User: The target is a SpoIIAA-like protein from Nannocystis.

Target sequence: MAITLDLSHVPLALTRFDGDQSLDEVEQYIEHMSEIHARRQPYVGIVWMRRYARNTAHNERIGRWIKDTEESTRRYCLGVAMISQSTGFRFALAAIFLIRPMPCPYLVCGTWSEAIAYARAQAGRGGIQLPELASPWPELA

Starting binder: SVTPQQRKDIHELAEGIGKILNIPDETMNKIESELLDKFAEVNKRGNPKPSDYIPPLKWYVDQLRAYVEAAEAQ

Predicted starting complex, target first:
Amino acid sequence: MAITLDLSHVPLALTRFDGDQSLDEVEQYIEHMSEIHARRQPYVGIVWMRRYARNTAHNERIGRWIKDTEESTRRYCLGVAMISQSTGFRFALAAIFLIRPMPCPYLVCGTWSEAIAYARAQAGRGGIQLPELASPWPELA
Amino acid sequence: SVTPQQRKDIHELAEGIGKILNIPDETMNKIESELLDKFAEVNKRGNPKPSDYIPPLKWYVDQLRAYVEAAEAQ
């Protein structure tokens, strides 16, 4: 699966992008993320961008969803940590968010340890105590 | 001229941005070439500091933001 979403740790949402996603996978991701927003409860996210395949239509679909949910994200997403093991891609993400600001707090980082620490800190500022969680991805400790 | 590491880092940056923001390779490559020229100008200064590269990078982000805004207005 090129896109996986693990909601078993709500209010922590775990996403991995890993390769050549299909449009069906993009739509399924959007549907599951929309379910999180429909809860109207604070949440935090960790996203591992191991590899994201370039696709104009997928980017446009995700971009429309991001735009349509901007206010909900601002209200309920306490923070998102985005993991990439590529230094260049981390700088690209930082530049992208200067061009199109995130509606919620975020961190671009290289490790699980950084991401989970950020998620716990942001959840704590919103009154949610997340447990420590070991990496769900063996390639990413 | 720019160092090999600077060229690699700037190219990876451009590839990542173009991939996510749907900016055509032609546009990304043109702006990348201009950024490399600006980095080369900074490198010519004796003992450049990391902060000397901030104005070129700000220019780079501004160019890409302008492109994105123009494309969305159509």
């Amino acid at each position: 699966m090129a896109i996986t979403l693990d909601l078993s740790h709500v209010p922590l949402a775990l996403t991995r992008f890993d390769g050549d996603q299909s449009l069906d996978e993009v739509e399924q991701y959007i549907e599951h993320m929309s379910e999180i927003h429909a809860r109207r409860q604070p949440y935090v996210g960790i996203v591992w961008m191991r590899r994201y395949a370039r696709n104009t239509a997928h980017n446009e679909r995700i971009g429309r969803w991001i735009k349509d949910t901007e206010e909900s994200t601002r209200r309920y997403c306490l923070g998102v940590a985005m993991i990439s093991q590529s230094t260049g891609f981390r700088f690209a993400l930082a530049a992208i968010f200067l061009i199109r600001p995130m509606p919620c707090p975020y961190l671009v980082c290289g490790t699980w340890s950084e991401a989970i620490a950020y998620a716990r800190a942001q959840a704590g500022r919103g009154g949610i105590q997340l447990p420590e969680l070991a990496s769900p991805w063996p390639e990413l400790a | 001229s720019v160092t090999p590491q600077q060229r690699k880092d700037i190219h990876e940056l451009a590839e990542g941005i173009g991939k996510i923001l749907n900016i055509p390779d032609e546009t990304m490559n043109k702006i990348e070439s201009e950024l490399l020229d600006k980095f080369a100008e900074v490198n010519k200064r004796g003992n450049p500091k990391p902060s000397d590269y901030i104005p070129p990078l700000k220019w780079y982000v501004d160019q890409l933001r302008a492109y994105v805004e123009a494309a969305e207005a159509q």

Model: All structures and binding effects discussed here are computed predictions, not measurements.

User: How does L13Y fare against the starting binder, our reference?

Model: About equally in the predictions, so the reference stays. Binder Leu13, in helix 1, rests against target Phe91 and Ala92. The larger tyrosine keeps Phe91 but trades Ala92 for Gly88. New contacts elsewhere, including binder Leu57 with target Phe91, bring no net gain.

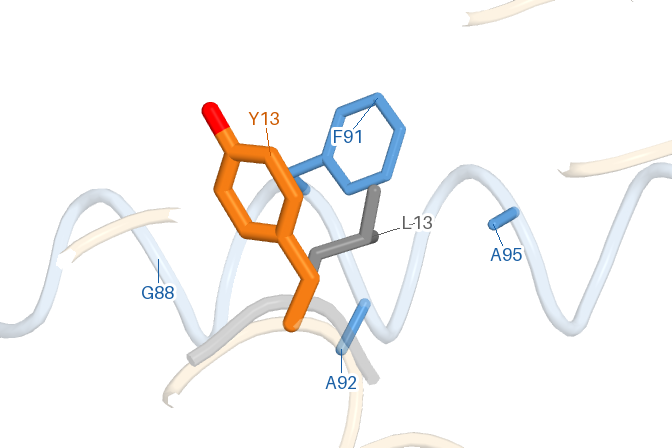
L13Y beside target Gly88, Phe91 and Ala92, with the old side chain gray, the new one orange and target residues blue. Only one of the repeated predictions is pictured each time, with dashes for its possible hydrogen bonds; a bond that most other predictions lack is treated as absent in the text.

User: Would swapping the reference for the E72V variant improve binding?

Model: Yes, an improvement is predicted, and it becomes the reference. Binder Glu72, in helix 3, forms a salt bridge with target Arg100, whereas valine makes no lasting contact. Elsewhere, binder Glu12 gains a hydrogen bond to target Ser86 and contact with Gly88, while binder Ile17 and Leu21 lose some packing. The benefit may come from a shift in how the binder sits.

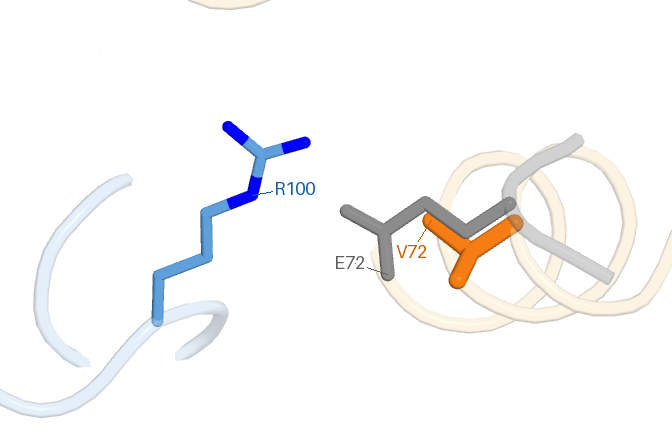
E72V beside target Arg100.

User: With Val72 in place, is L13Y worth pursuing?

Model: No, it is predicted to bind far worse and is dropped. Tyrosine again trades target Ala92 for Gly88, but now binder Glu12 loses its hydrogen bond to target Ser86. The bulky ring may disturb a neighboring interaction that the starting binder lacks.

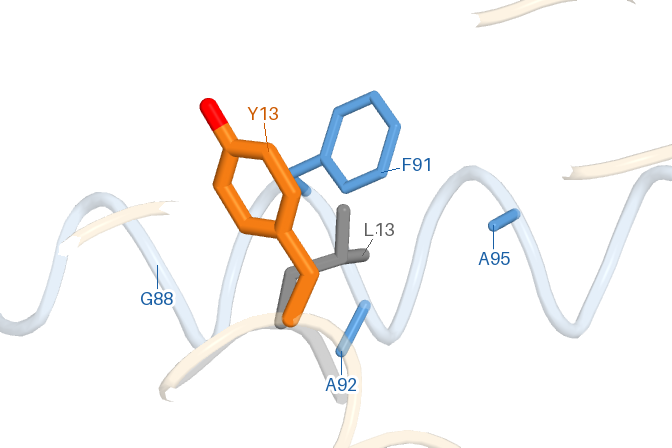
L13Y beside target Gly88, Phe91, Ala92 and Ala95.

User: Does E12N weaken or strengthen the binder's grip?

Model: It greatly weakens the predicted grip, so Glu12 stays. This helix 1 glutamate hydrogen-bonds to target Ser86 and lies against Gly88, at the start of a target helix, where negative charge is often favorable. The variant cannot be placed reliably, but shorter, neutral asparagine plausibly lacks the reach or charge for this site.

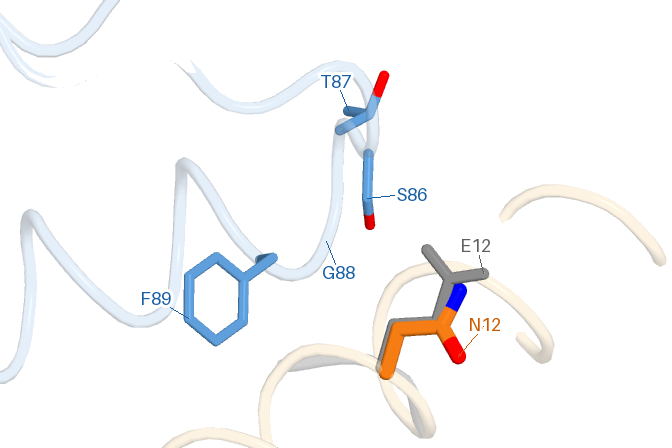
E12N laid onto the reference's pose, near target Ser86 and Gly88.

User: True or false: V61A would cost some binding.

Model: True, a large loss is predicted, and the edit is discarded. Binder Val61, in helix 3, nestles against target Ala95, Leu98 and Ile99. The variant has no dependable bound structure; alanine is probably too small to cover this hydrophobic patch.

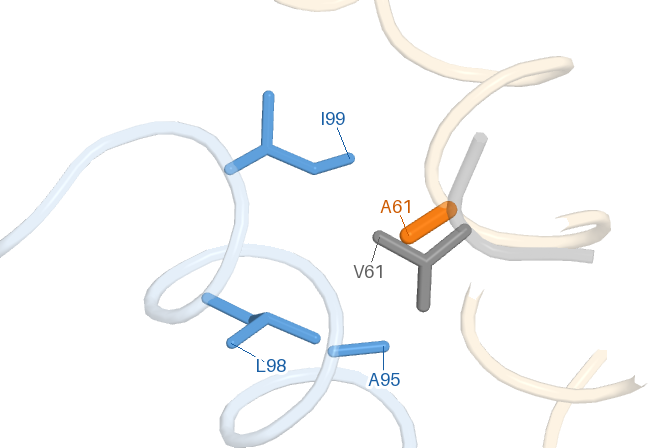
V61A beside target Ala95, Leu98 and Ile99.

User: How does I23L compare with the reference?

Model: It fares worse in the predictions and is not kept. Either residue at this binder loop position hydrogen-bonds to target Arg54 through its backbone. However, hydrogen bonds disappear between binder Ile20 and target Asn59, and between binder Arg65 and target Leu98. The different branching may subtly alter the binder's fit.

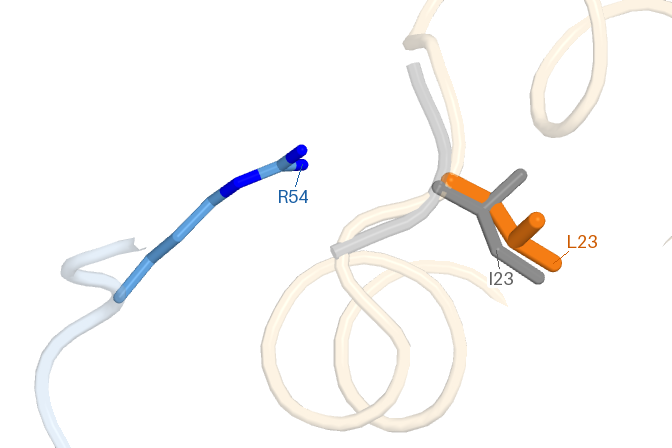
I23L beside target Arg54.

User: Would adopting I17L, I20P and V68S together improve on the reference?

Model: No, a major setback is predicted, and none is kept. Binder Ile17 touches target Ala92 and Ile96, and binder Val68 touches target Ile99. Binder Ile20 sits among target Tyr52, Phe89 and Ile96, with its backbone bonded to Asn59. The variant's placement is uncertain. Proline could distort helix 1 and serine removes hydrophobic surface from helix 3, but no single edit can be blamed.

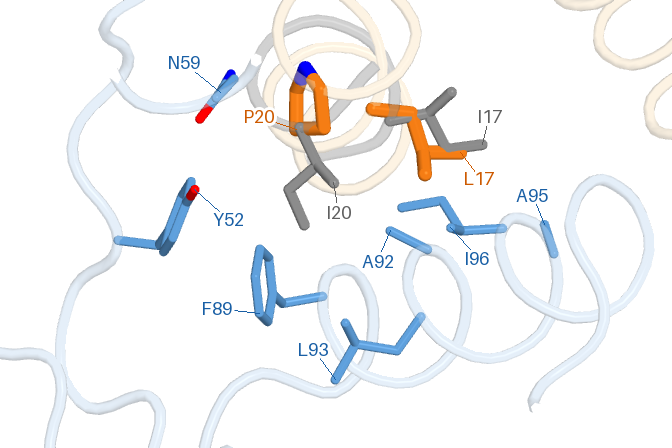
I20P and I17L laid onto the reference's pose, near target Tyr52, Phe89, Ala92 and Ile96.

User: Is the combination of N22V, I23L and L64Q worth pursuing?

Model: No, its computed binding is far worse, so the reference stands. Binder Asn22, in the loop, hydrogen-bonds to target Asn59 and the Thr56 backbone, which valine's side chain cannot do. Binder Leu64, in helix 3, only grazes target Ile99, and I23L is already unfavorable alone. No reliable complex emerges, and each edit's share of the loss is unresolved.

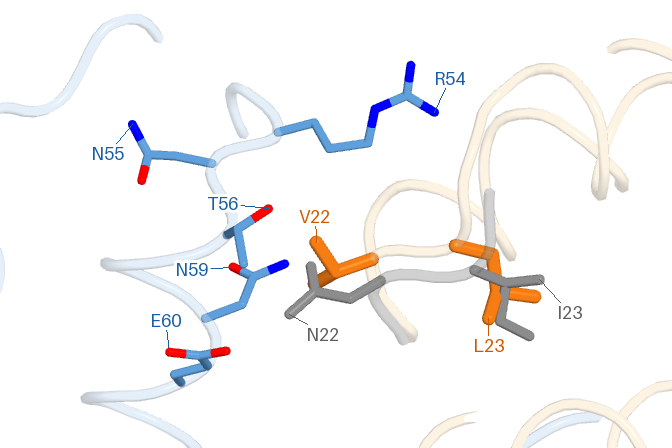
N22V and I23L beside target Arg54, Thr56 and Asn59.

User: Does I17T loosen or tighten the grip?

Model: It tightens the predicted grip and joins E72V in the reference. Threonine, in helix 1, meets target Ala92 and Ile96 just as isoleucine does, while binder Leu64 now settles against target Ile99. A smaller branched side chain may let the surfaces fit more closely, though the local contacts alone do not explain the gain.

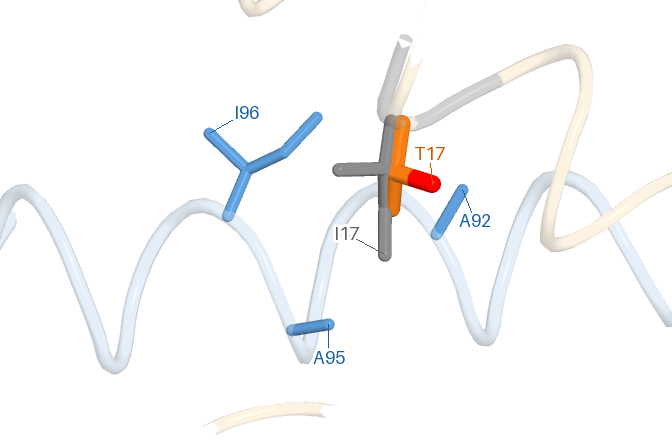
I17T beside target Ala92, Ala95 and Ile96.

User: True or false: with Thr17 in place, L13Y would cost binding.

Model: True, the predicted loss is large, and Leu13 stays. The leucine still lies against target Phe91 and Ala92, while the tyrosine variant finds no convincing position. Tyrosine is tolerated only in the starting binder, suggesting that the improved fits leave less room for its ring.

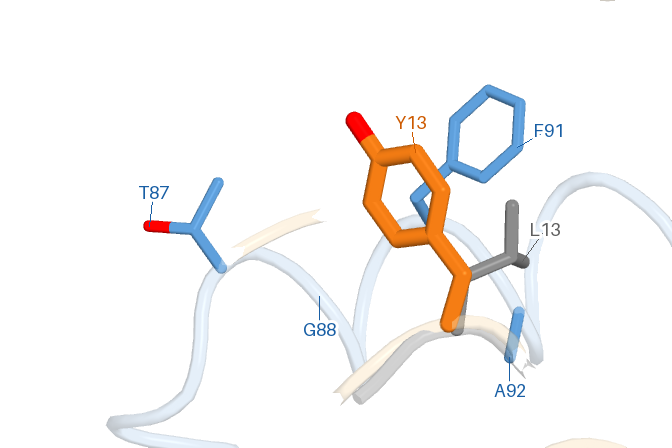
L13Y beside target Thr87, Gly88, Phe91 and Ala92.

User: How does R65L fare against the reference?

Model: Far worse, by prediction, so it is set aside. Binder Arg65, in helix 3, lies along target Ile99 and hydrogen-bonds to the Leu98 backbone. The variant's contacts are uncertain. This spot may suit a long side chain with a polar, charged tip, which leucine lacks.

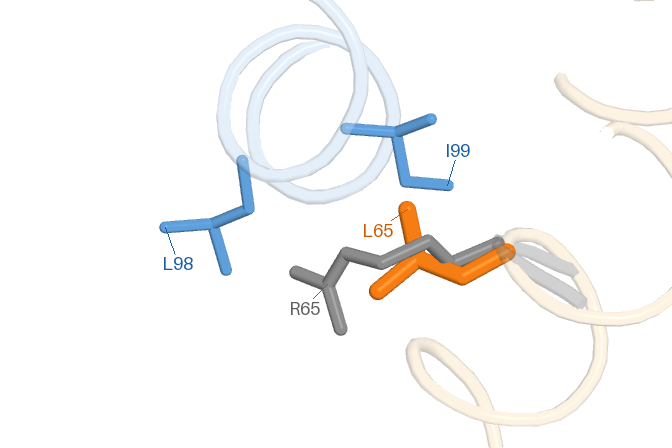
R65L laid onto the reference's pose, near target Leu98 and Ile99.

User: Would switching to E12K be an improvement?

Model: No, it is a large predicted setback, and the reference holds. Binder Glu12 now hydrogen-bonds to target Ser86 and the Gly88 backbone. Lysine reverses the charge and its side chain cannot accept hydrogen bonds, which may explain why no trustworthy bound arrangement appears.

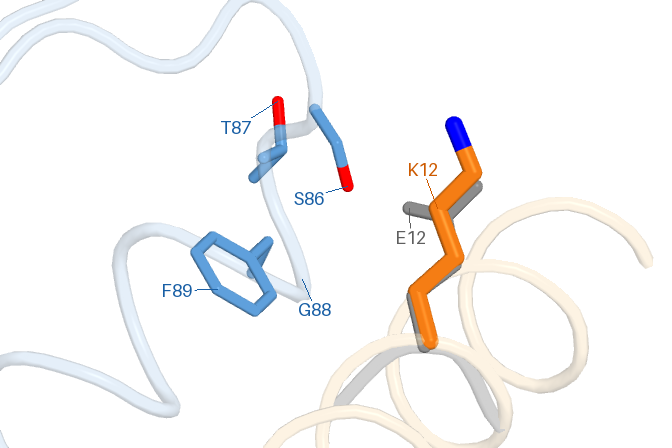
E12K laid onto the reference's pose, near target Ser86 and Gly88.

User: Is a variant with D9F, D25E and V72D worth pursuing?

Model: Yes, it is predicted to bind better and becomes the reference. In helix 1, binder Asp9 touches only target Thr87, whereas phenylalanine also covers Gly88 and Phe91. In helix 2, binder Asp25's salt bridge to target Arg54 gives way to a glancing contact. Binder Asp72 restores a salt bridge to target Arg100. Meanwhile, binder Leu21 loses contact with that arginine, and binder Arg65 loses its hydrogen bond. The added aromatic packing could help, but no edit is tested alone.

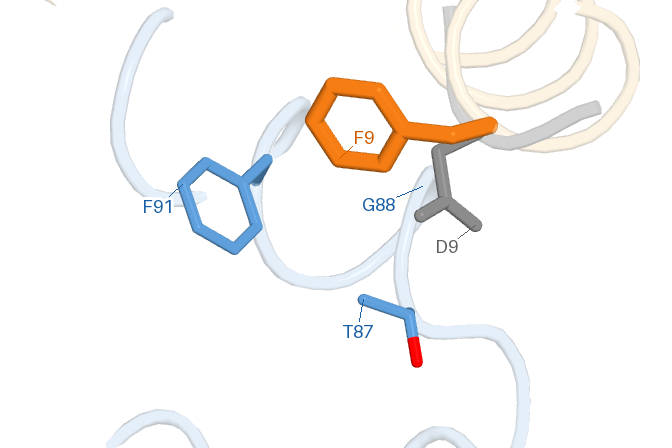
D9F beside target Thr87, Gly88 and Phe91.

User: Does I20V weaken or strengthen the grip?

Model: Neither; the modelled grip is essentially unchanged, and Ile20 stays. At the end of binder helix 1, valine reaches the same target residues, Tyr52, Phe89 and Ile96. A slightly smaller hydrophobic side chain apparently suffices.

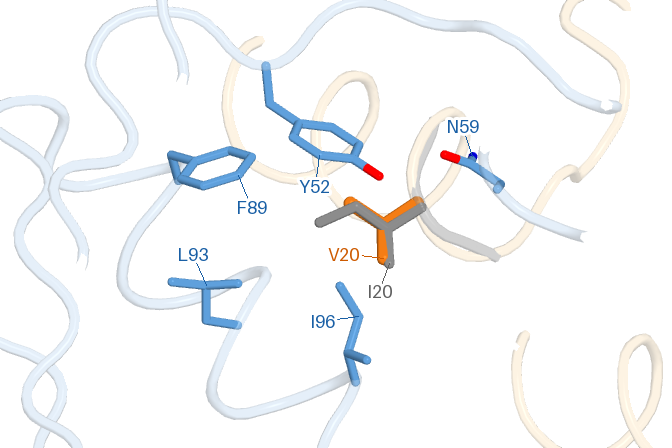
I20V beside target Tyr52, Phe89 and Ile96.

User: True or false: L21Q would cost some binding.

Model: True, predicted binding falls sharply, so Leu21 is retained. This helix 1 leucine leans on target Ile96. The variant has no well-defined binding position, possibly because burying glutamine's polar amide against a hydrophobic surface is costly.

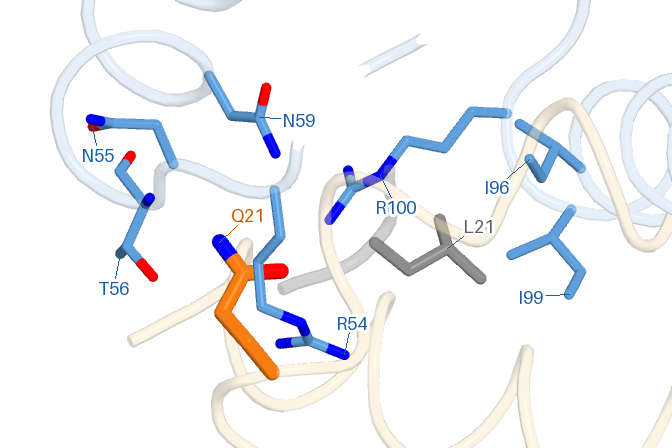
L21Q beside target Ile96, Ile99 and Arg100.

User: How does E12H fare against the reference?

Model: It is predicted to fare worse, so Glu12 remains. Histidine keeps the hydrogen bond to target Ser86 and the contact with Gly88, but lacks glutamate's bond to the Gly88 backbone. Together with asparagine and lysine, this suggests that the site prefers a carboxylate with glutamate's reach.

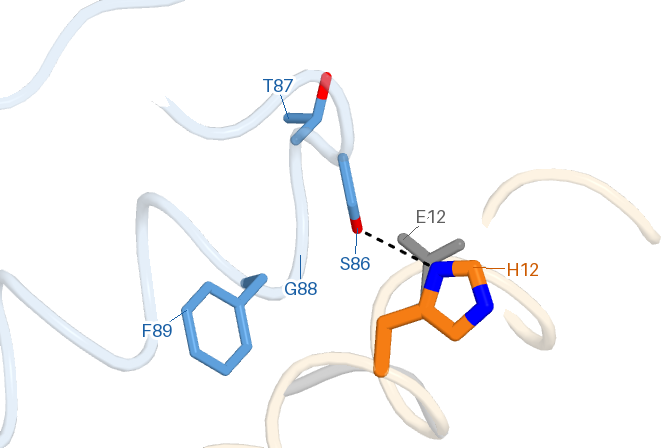
E12H beside target Ser86 and Gly88.

User: Would adopting K19R, I23V and V61T improve on the reference?

Model: No, a setback is predicted, and none carries forward. Binder Arg19, in helix 1, keeps lysine's contacts with target Tyr52, Arg54 and Asn59 but brings its positive charge close to Arg54. Binder Val23 preserves the backbone bond to target Arg54. Binder Thr61 keeps target Ile99 but loses Ala95 and Leu98. Binder Gly18 and Leu64 also lose their contacts. Charge repulsion and reduced hydrophobic packing are both plausible causes, and this trial cannot separate them.

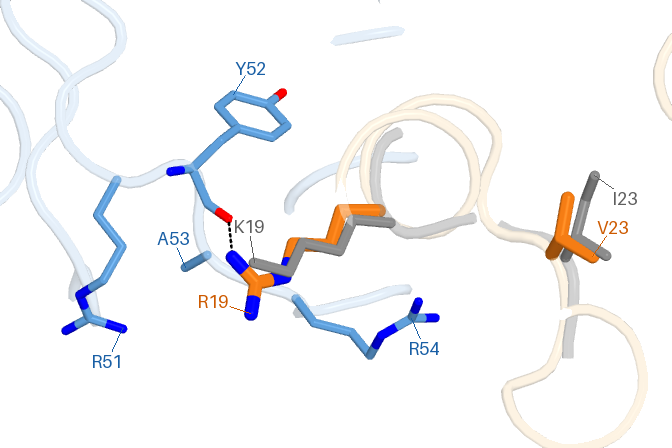
K19R and I23V beside target Tyr52 and Arg54.

User: Which design is best overall?

Model: The one carrying D9F, I17T, D25E and E72D relative to the start. It is predicted to bind far better than the starting binder, with a confidently modelled interface.

Final binder: SVTPQQRKFIHELAEGTGKILNIPEETMNKIESELLDKFAEVNKRGNPKPSDYIPPLKWYVDQLRAYVEAADAQ

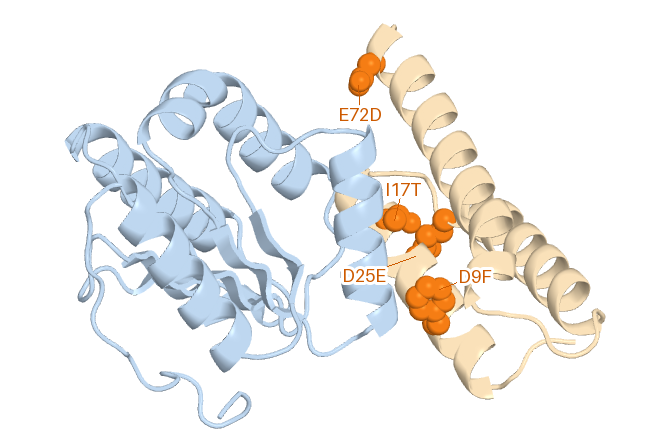
The final complex, with the target pale blue, the binder pale orange and side chains that differ from the start as orange spheres.

User: What does this target want from a binder?

Model: The predictions favor well-fitted, largely hydrophobic cover of the target helix from Thr87 to Ile99. On binder helix 1, that means leucine at 13 and 21, isoleucine or valine at 20, and the smaller threonine at 17. On helix 3, they favor Val61 and the long Arg65, with Leu64 and Val68 also meeting target Ile99.

Around this core, they favor binder Glu12 hydrogen-bonding to target Ser86 and Gly88. Binder Gly18, Lys19, Asn22 and Ile23 supply hydrogen bonds, many through the backbone, to target Tyr52, Arg54 and Asn59. Binder Phe9, Glu25 and Asp72 are supported only as a set, and a salt bridge at 72 is not necessarily helpful by itself.

In the binder, the predictions argue against tyrosine at 13, glutamine at 21, leucine at 23 or 65, alanine at 61, and asparagine, lysine or histidine at 12. Proline at 20, arginine at 19, valine at 22 and polar replacements at 61, 64 or 68 also look risky, though each appears only alongside other edits.